# Nanobody substitutions against a Uliginosibacterium response regulator

The target is a response regulator transcription factor from Uliginosibacterium, possibly a single domain of it.

Target sequence: MGKRILIVDDDSKIASSIEFLLRREGHDVEVVTSASDAIECVEEFWPALAFVATHLPDRDGYELCAALRAIPTEAPPHLVLVSPAVDDAVKARGSAAGADDFVQYPLVTLELLARVRPILEK

Starting nanobody, numbered sequentially along the chain: EVQLVESGGGLVQAGGSLRLSCAASGSIIDVISVGWYRQAPGKQRVVVASIFGDDIINYSNSVKGRFTISRDNAKNTVYLQMNSLKPEDTAVYYCWLEYLDESLYWGQGTQVTVSS

Co-folded model of the target and the binder:
Amino acid sequence: MGKRILIVDDDSKIASSIEFLLRREGHDVEVVTSASDAIECVEEFWPALAFVATHLPDRDGYELCAALRAIPTEAPPHLVLVSPAVDDAVKARGSAAGADDFVQYPLVTLELLARVRPILEK
Amino acid sequence: EVQLVESGGGLVQAGGSLRLSCAASGSIIDVISVGWYRQAPGKQRVVVASIFGDDIINYSNSVKGRFTISRDNAKNTVYLQMNSLKPEDTAVYYCWLEYLDESLYWGQGTQVTVSS
Repeated sequence: MGKRILIVDDDSKIASSIEFLLRREGHDVEVVTSASDAIECVEEFWPALAFVATHLPDRDGYELCAALRAIPTEAPPHLVLVSPAVDDAVKARGSAAGADDFVQYPLVTLELLARVRPILEK
Repeated sequence: EVQLVESGGGLVQAGGSLRLSCAASGSIIDVISVGWYRQAPGKQRVVVASIFGDDIINYSNSVKGRFTISRDNAKNTVYLQMNSLKPEDTAVYYCWLEYLDESLYWGQGTQVTVSS
């Protein structure tokens, strides 16, 4: 039984690798490339887990996290910010915006999968 | 079980070049990803380059344009060409392989030292 996973990232190289492994595990994955597309997508596709790139073409990913957190729900998604650097400033800003976790890219893909499996199994 | 042996490190002056090799004891044709990370003393590991699948290549911003990852499936070997080396590239460099059965293998590392 798969979970709904949203990937918000306009760098298709990162999105493609994460999407491949998550689909292989039987999850339902939607990929969008902008914050506005993400907001439209969640109206019909409410995710259990969302990966949000910090740099998006129309808004920064922190603003998107805050917008997703502002939507009333009984099932808040696990929000993971994806960034080329994960320092104290990124963590502080992301946490304030409602992110639950942080991932630096490029990455070792199986290590990411091991981190998110427990979240998806709930 | 697959074993990985890195080689090609050494001491080089800033602006110089090195080519690292990572020889695998088994076939690399069916890996889902290969890559290189580096770790300097007292610092966290940084992934510098990866190939996912056949053609998805990623570099960290600090090495983009200077480093090139490649592989030779016939030799079961992964390469990292490092050009325009800087003192901040000084680290132990490790390769890894990921297989579809979720096996993950690491090498023992090769030291790269870039003097100013």

All structures and outcomes here are computed predictions, untested by experiment.

## CDR2 and the tip of CDR3

F52L/E102S changes binder F52, which rests on target S17, F20 and T109, and binder E102, which forms a salt bridge with target R117, touches L110 and lies near the like-charged E25. Does it impair binding?

Yes, predicted binding is severely impaired, and no reliable pose emerges. Losing the aromatic ring, the salt bridge or both could be responsible. The starting design remains the current lead.

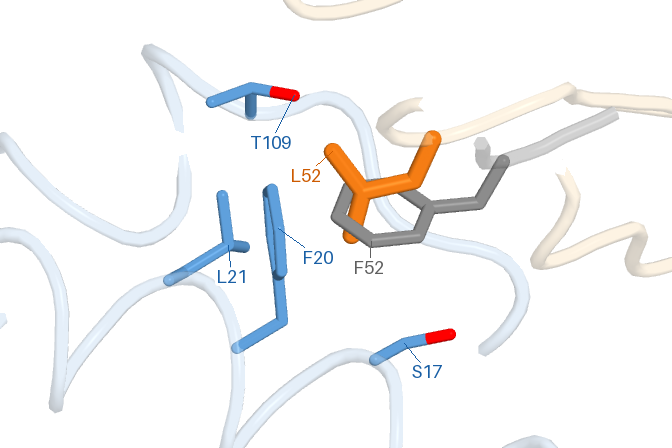
F52L beside target S17, F20, L21 and T109, with the old side chain gray, the new one orange and target residues blue. Here and below, any dashes link polar atoms that lie close in one sampled model; a bond that most other predictions lack is treated as absent in the text.

S50H/E102T replaces binder S50, which only grazes target P106, and again the glutamate paired with target R117. Does it make the nanobody bind better?

No, it is predicted to bind far worse, with no dependable placement. Histidine may crowd position 50, and threonine cannot form a salt bridge, but their effects cannot be separated.

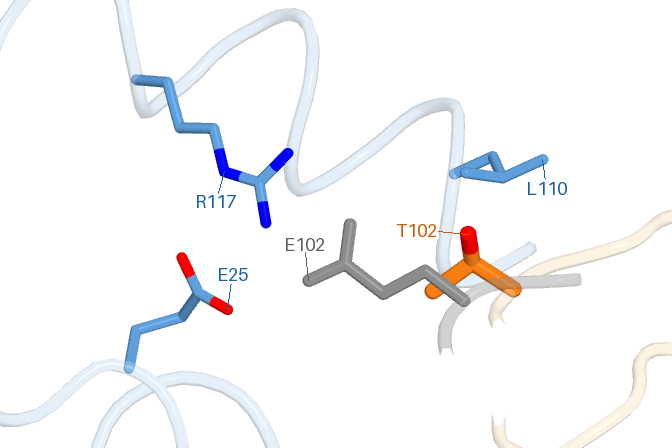
E102T beside target E25, L110 and R117.

N58F replaces a CDR2 asparagine lying against target K13 and P106. Is this variant a stronger binder than the current lead?

Yes, it is predicted to be much stronger. F58 keeps those neighbours and adds target I14 and Y105, so the ring probably fills a largely nonpolar patch that asparagine covers poorly. Elsewhere, binder I32 gains packing and S33 a hydrogen bond with target T109, while binder F52 reaches target L21. N58F is carried forward.

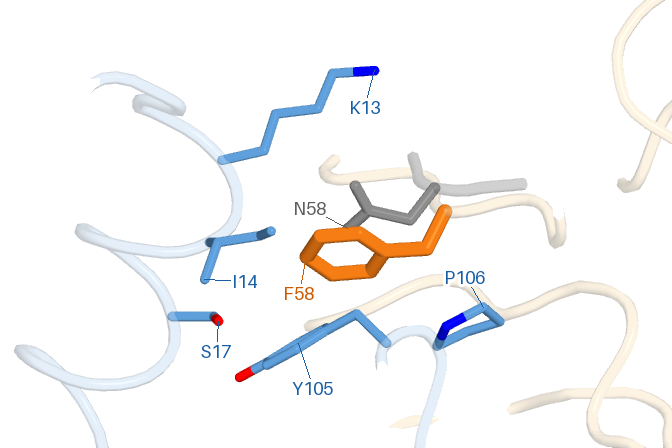
N58F among target K13, I14, S17, Y105 and P106.

## The loops around target F20

S33N/L100F alters binder S33 in CDR1, hydrogen-bonded to target T109, and binder L100 in CDR3, now in only marginal contact with target R24. Which binds more strongly, this variant or the current lead?

The variant is predicted to be stronger, and both substitutions are kept. N33 hydrogen-bonds to the backbone of target L107 while resting on T109, and F100 meets target F20. Binder I32 moves from target T109 to F20, binder F52 gains contact with T109, and binder W96 with L107. Asparagine's longer reach and the pairing of aromatic rings are both plausible contributors, though neither is tested alone.

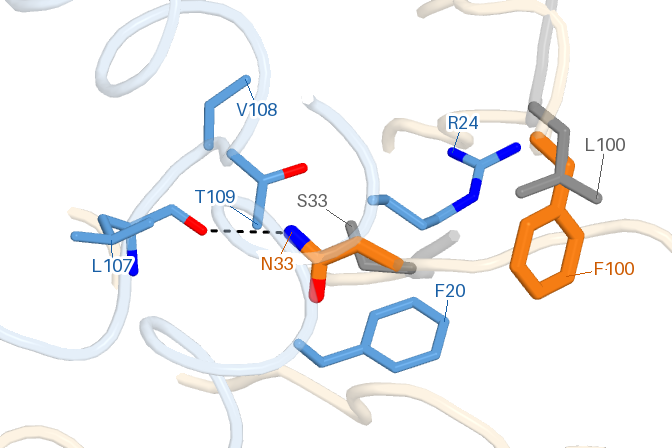
S33N/L100F with target F20, R24, L107, V108 and T109.

G53F/E102D puts a ring at binder G53, which has no lasting contact with the target, and shortens the glutamate that bridges to target R117. Does binding drop?

Yes, it drops sharply in the prediction, leaving no trustworthy pose. Aspartate keeps the charge but may fall short of the arginine; equally, the new ring could account for the loss.

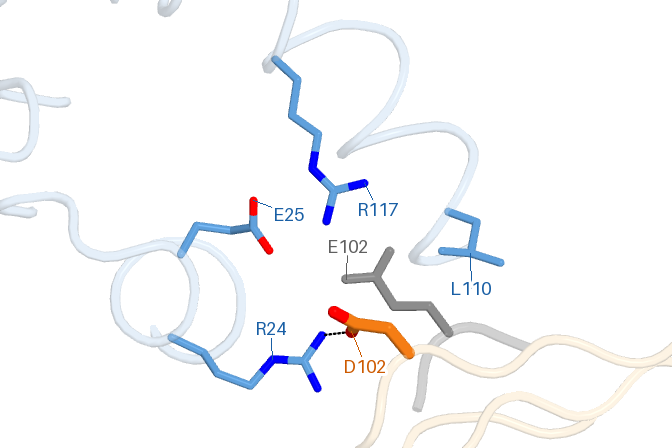
E102D beside target R24, E25, L110 and R117.

G53F alone changes that same non-contacting glycine and leaves binder E102 in place. Does it impair binding?

Yes, predicted binding is greatly impaired. F53 reaches target F20, but the pose shifts: binder I32 and F52 lose F20, and binder N33 loses its packing on target T109. The new ring seems to displace better contacts, and the loop may also need glycine's flexibility. Since G53F is harmful by itself, the previous variant says little about E102D.

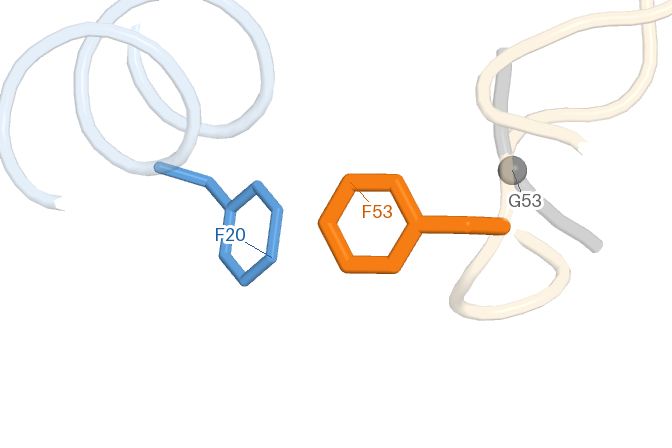
G53F beside target F20.

## Beside target Y105 and P106

S50R/F58L changes binder S50, at the edge of target P106, and binder F58, set against target K13, I14, Y105 and P106. Does it improve binding?

No, the variant is expected to bind far worse and has no convincing pose. Arginine may be too long and charged for position 50, while leucine offers less surface than the ring it replaces. Either could explain the result.

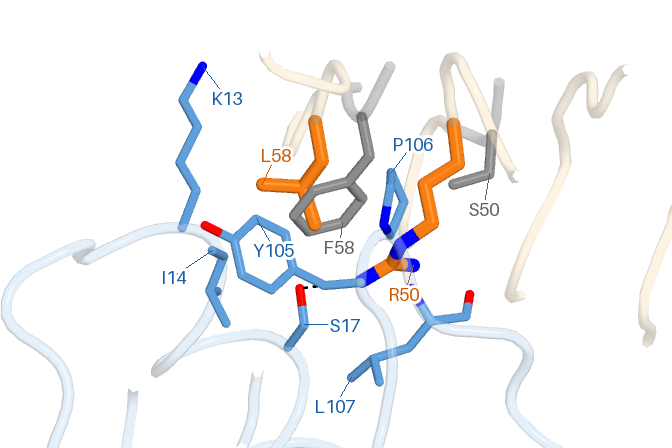
S50R/F58L with target K13, I14, S17, Y105, P106 and L107.

F58R/Y59V replaces the same binder ring together with binder Y59, which just brushes target Y105 and P106. Is this a stronger binder than the current lead?

No, it is predicted to be much weaker and cannot be placed with confidence. Arginine would bring a positive charge next to target K13 and onto a mostly nonpolar patch. Y59V could also unsettle the nanobody's own structure, so the cause stays open.

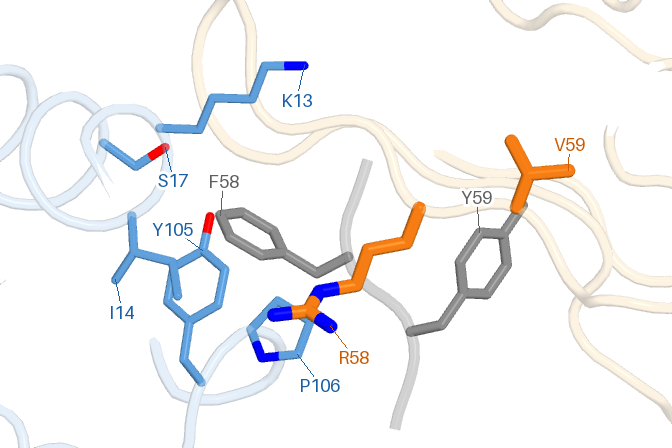
F58R/Y59V with target K13, I14, S17, Y105 and P106.

S50K changes only the small binder serine that skims target P106. Which binds more strongly, the variant or the current lead?

The current lead does, by a wide predicted margin, and the variant finds no reliable pose. A residue with little contact can still matter: there is probably no room here for a long, charged side chain. Crowding would also fit the histidine and arginine variants.

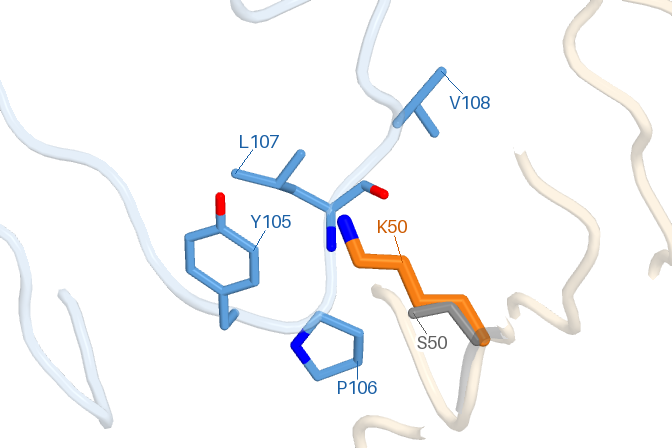
S50K laid onto the earlier design's pose, near target Y105, P106, L107 and V108.

## Target L107 to L110 and the neighbouring surface

W96I/E98Y alters CDR3, where binder W96 covers target L107 and V108. Binder E98 lies along target V108, T109 and L110, hydrogen-bonding to the backbone of T109 and L110 and to the T109 side chain. Does binding drop?

Yes, computed binding falls steeply, and no credible pose remains. A carboxylate suits the exposed backbone NH groups at the start of a helix, an arrangement tyrosine is unlikely to reproduce. The simultaneous loss of tryptophan prevents assigning the effect to E98Y.

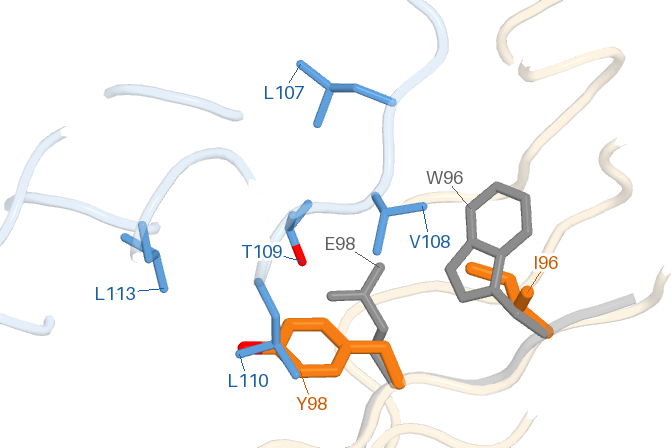
W96I/E98Y laid onto the earlier design's pose, with target L107, V108, T109, L110 and L113.

N33W/S103M replaces binder N33, which bonds to the target L107 backbone and touches T109, and binder S103, which scarcely meets target L110. Does it impair binding?

Yes, the predicted loss is large, with the pose left uncertain. Tryptophan is probably too bulky for a spot that accepts serine and asparagine, though methionine's part is unknown.

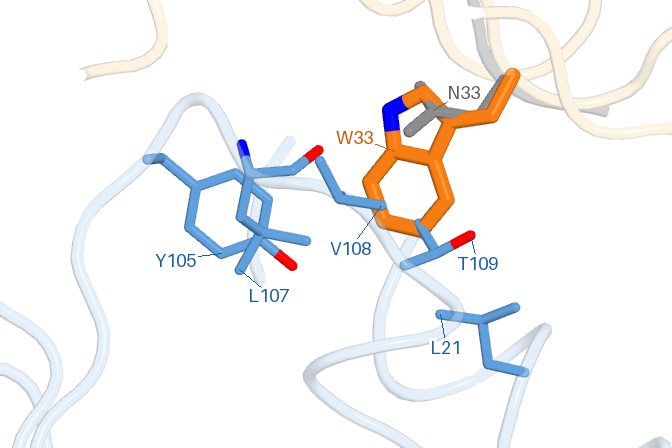
N33W laid onto the earlier design's pose, with target L21, Y105, L107, V108 and T109.

S50Y/F58Y enlarges the binder serine next to target P106 and adds a hydroxyl to the binder ring contacting target K13, I14, Y105 and P106. Does the nanobody bind better?

No, it is predicted to bind much worse and lacks a dependable pose. Every larger residue tried at position 50 accompanies a large loss, which points to crowding. Whether tyrosine alone would be tolerated at 58 remains unanswered.

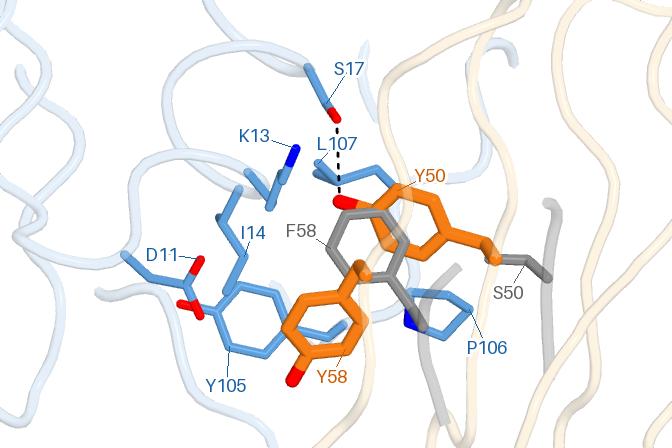
S50Y/F58Y with target D11, K13, I14, S17, Y105, P106 and L107.

N33A/F52L trims binder N33, with its bond to the target L107 backbone, and binder F52, which spans target S17, F20, L21 and T109. Is this variant stronger than the current lead?

No, it is modelled as far weaker, without a trustworthy placement. Alanine cannot make the side-chain hydrogen bond, and leucine likely covers less of the target helix. F52L has now appeared with different partners in poor variants, which is suggestive but does not isolate it.

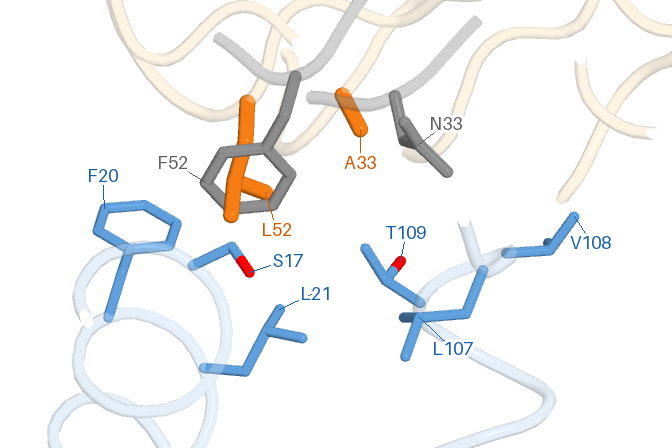
N33A/F52L with target S17, F20, L21, L107, V108 and T109.

## The K13 to L21 helix and V108

I32L/I57T changes binder I32, which leans on target F20, and binder I57, whose backbone hydrogen-bonds to target K13. Which binds more strongly, the variant or the current lead?

The variant comes out stronger in the prediction, and both substitutions are carried forward. L32 touches target L21 as well as F20, and T57 keeps the backbone bond, while binder W96 loses target L107. Leucine's different branching may fit the helix better, but a contribution from threonine cannot be excluded.

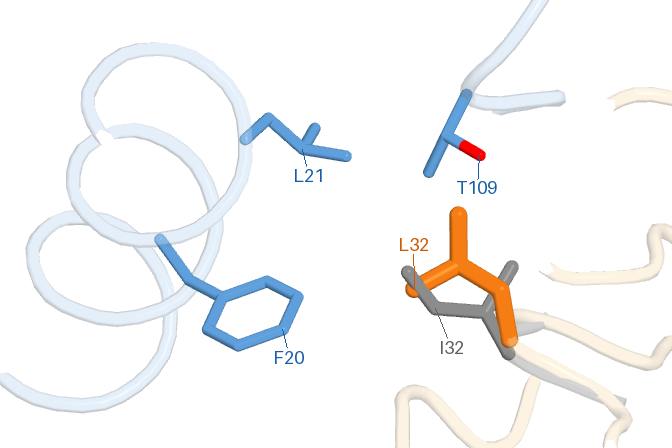
I32L beside target F20, L21 and T109.

F52R/I56L replaces the binder ring lying across target S17, F20, L21 and T109, along with binder I56, which rests against target K13. Does binding drop?

Yes, predicted binding drops heavily, and no clear pose is found. Burying arginine against target F20 and L21 is likely to be costly, although I56L may share responsibility.

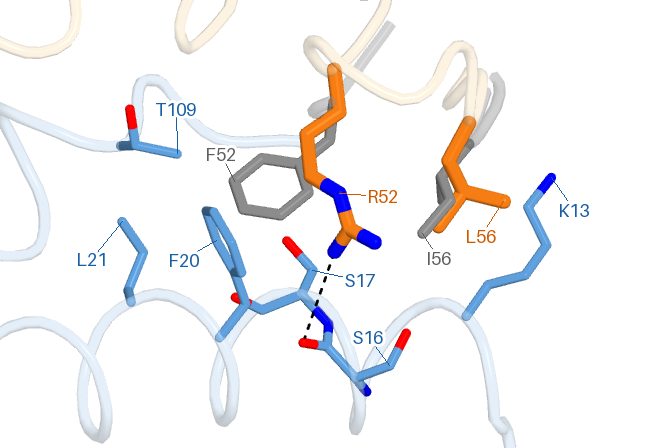
F52R/I56L with target K13, S16, S17, F20, L21 and T109.

I56V shortens that same binder isoleucine beside target K13. Does it impair binding?

No, predicted binding stays about the same. V56 still touches K13, suggesting that the extra carbon matters little. Binder L32 loses target L21, and binder F100 loses a contact it has with target R24 in the current lead, without evident cost. The current lead keeps I56.

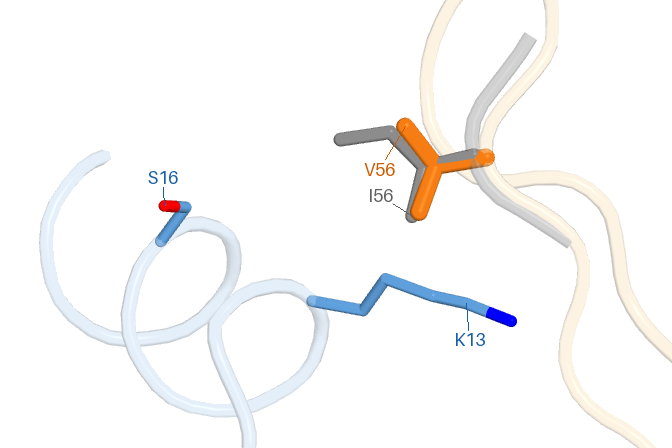
I56V beside target K13 and S16.

W96I by itself replaces the binder tryptophan that now sits on target V108. Does it make the nanobody bind better?

No, it is predicted to bind far worse, with no reliable pose. The short contact list does not explain so large a loss; the broad indole may both cover V108 and support CDR3. This also means the W96I/E98Y result cannot establish how much E98 matters.

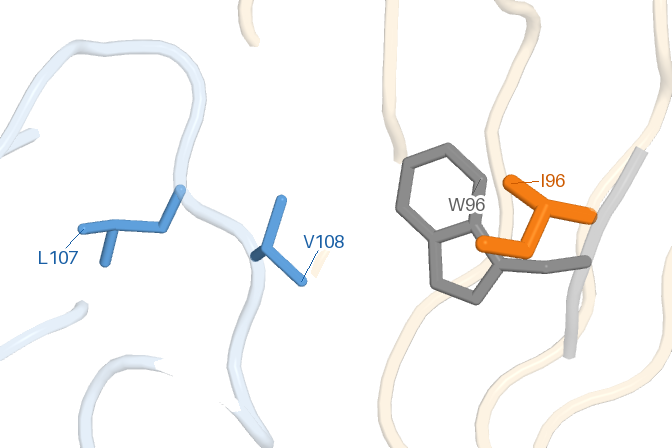
W96I beside target L107 and V108.

## What the target wants from a binder

The best design overall carries I32L/S33N/I57T/N58F/L100F. It is predicted to bind far better than the starting nanobody, with a confidently modelled interface.

Final sequence: EVQLVESGGGLVQAGGSLRLSCAASGSIIDVLNVGWYRQAPGKQRVVVASIFGDDITFYSNSVKGRFTISRDNAKNTVYLQMNSLKPEDTAVYYCWLEYFDESLYWGQGTQVTVSS

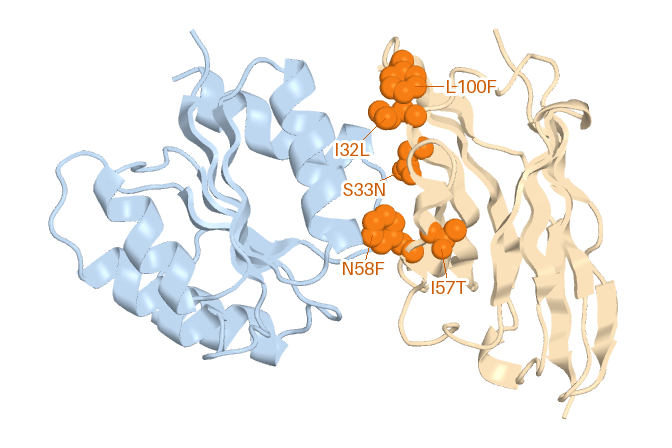
The final complex, with the target pale blue, the binder pale orange and side chains that differ from the start as orange spheres.

The predictions favor aromatic side chains on the target's nonpolar patches. The clearest evidence is for binder F58, against target K13, I14, S17, Y105 and P106, and binder W96, over target V108. Binder L32, F52 and F100 gather around target F20, extending to L21 and R24, though their individual contributions are untested. At binder position 56, either isoleucine or valine serves beside target K13.

The favored design also has well-placed polar groups. Binder N33 bonds to the target L107 backbone, E98 to the backbone of target T109 and L110, and the T57 backbone to target K13. Binder R45 and E102 form salt bridges with target E111 and R117, respectively. Keeping these is prudent, although none is tested in isolation.

The predictions argue against large or charged residues at binder position 50, a bulky ring at 53 and shrinking W96 to isoleucine. More tentatively, they discourage replacing the phenylalanines at 52 and 58 with leucine or arginine, and putting alanine or tryptophan at 33.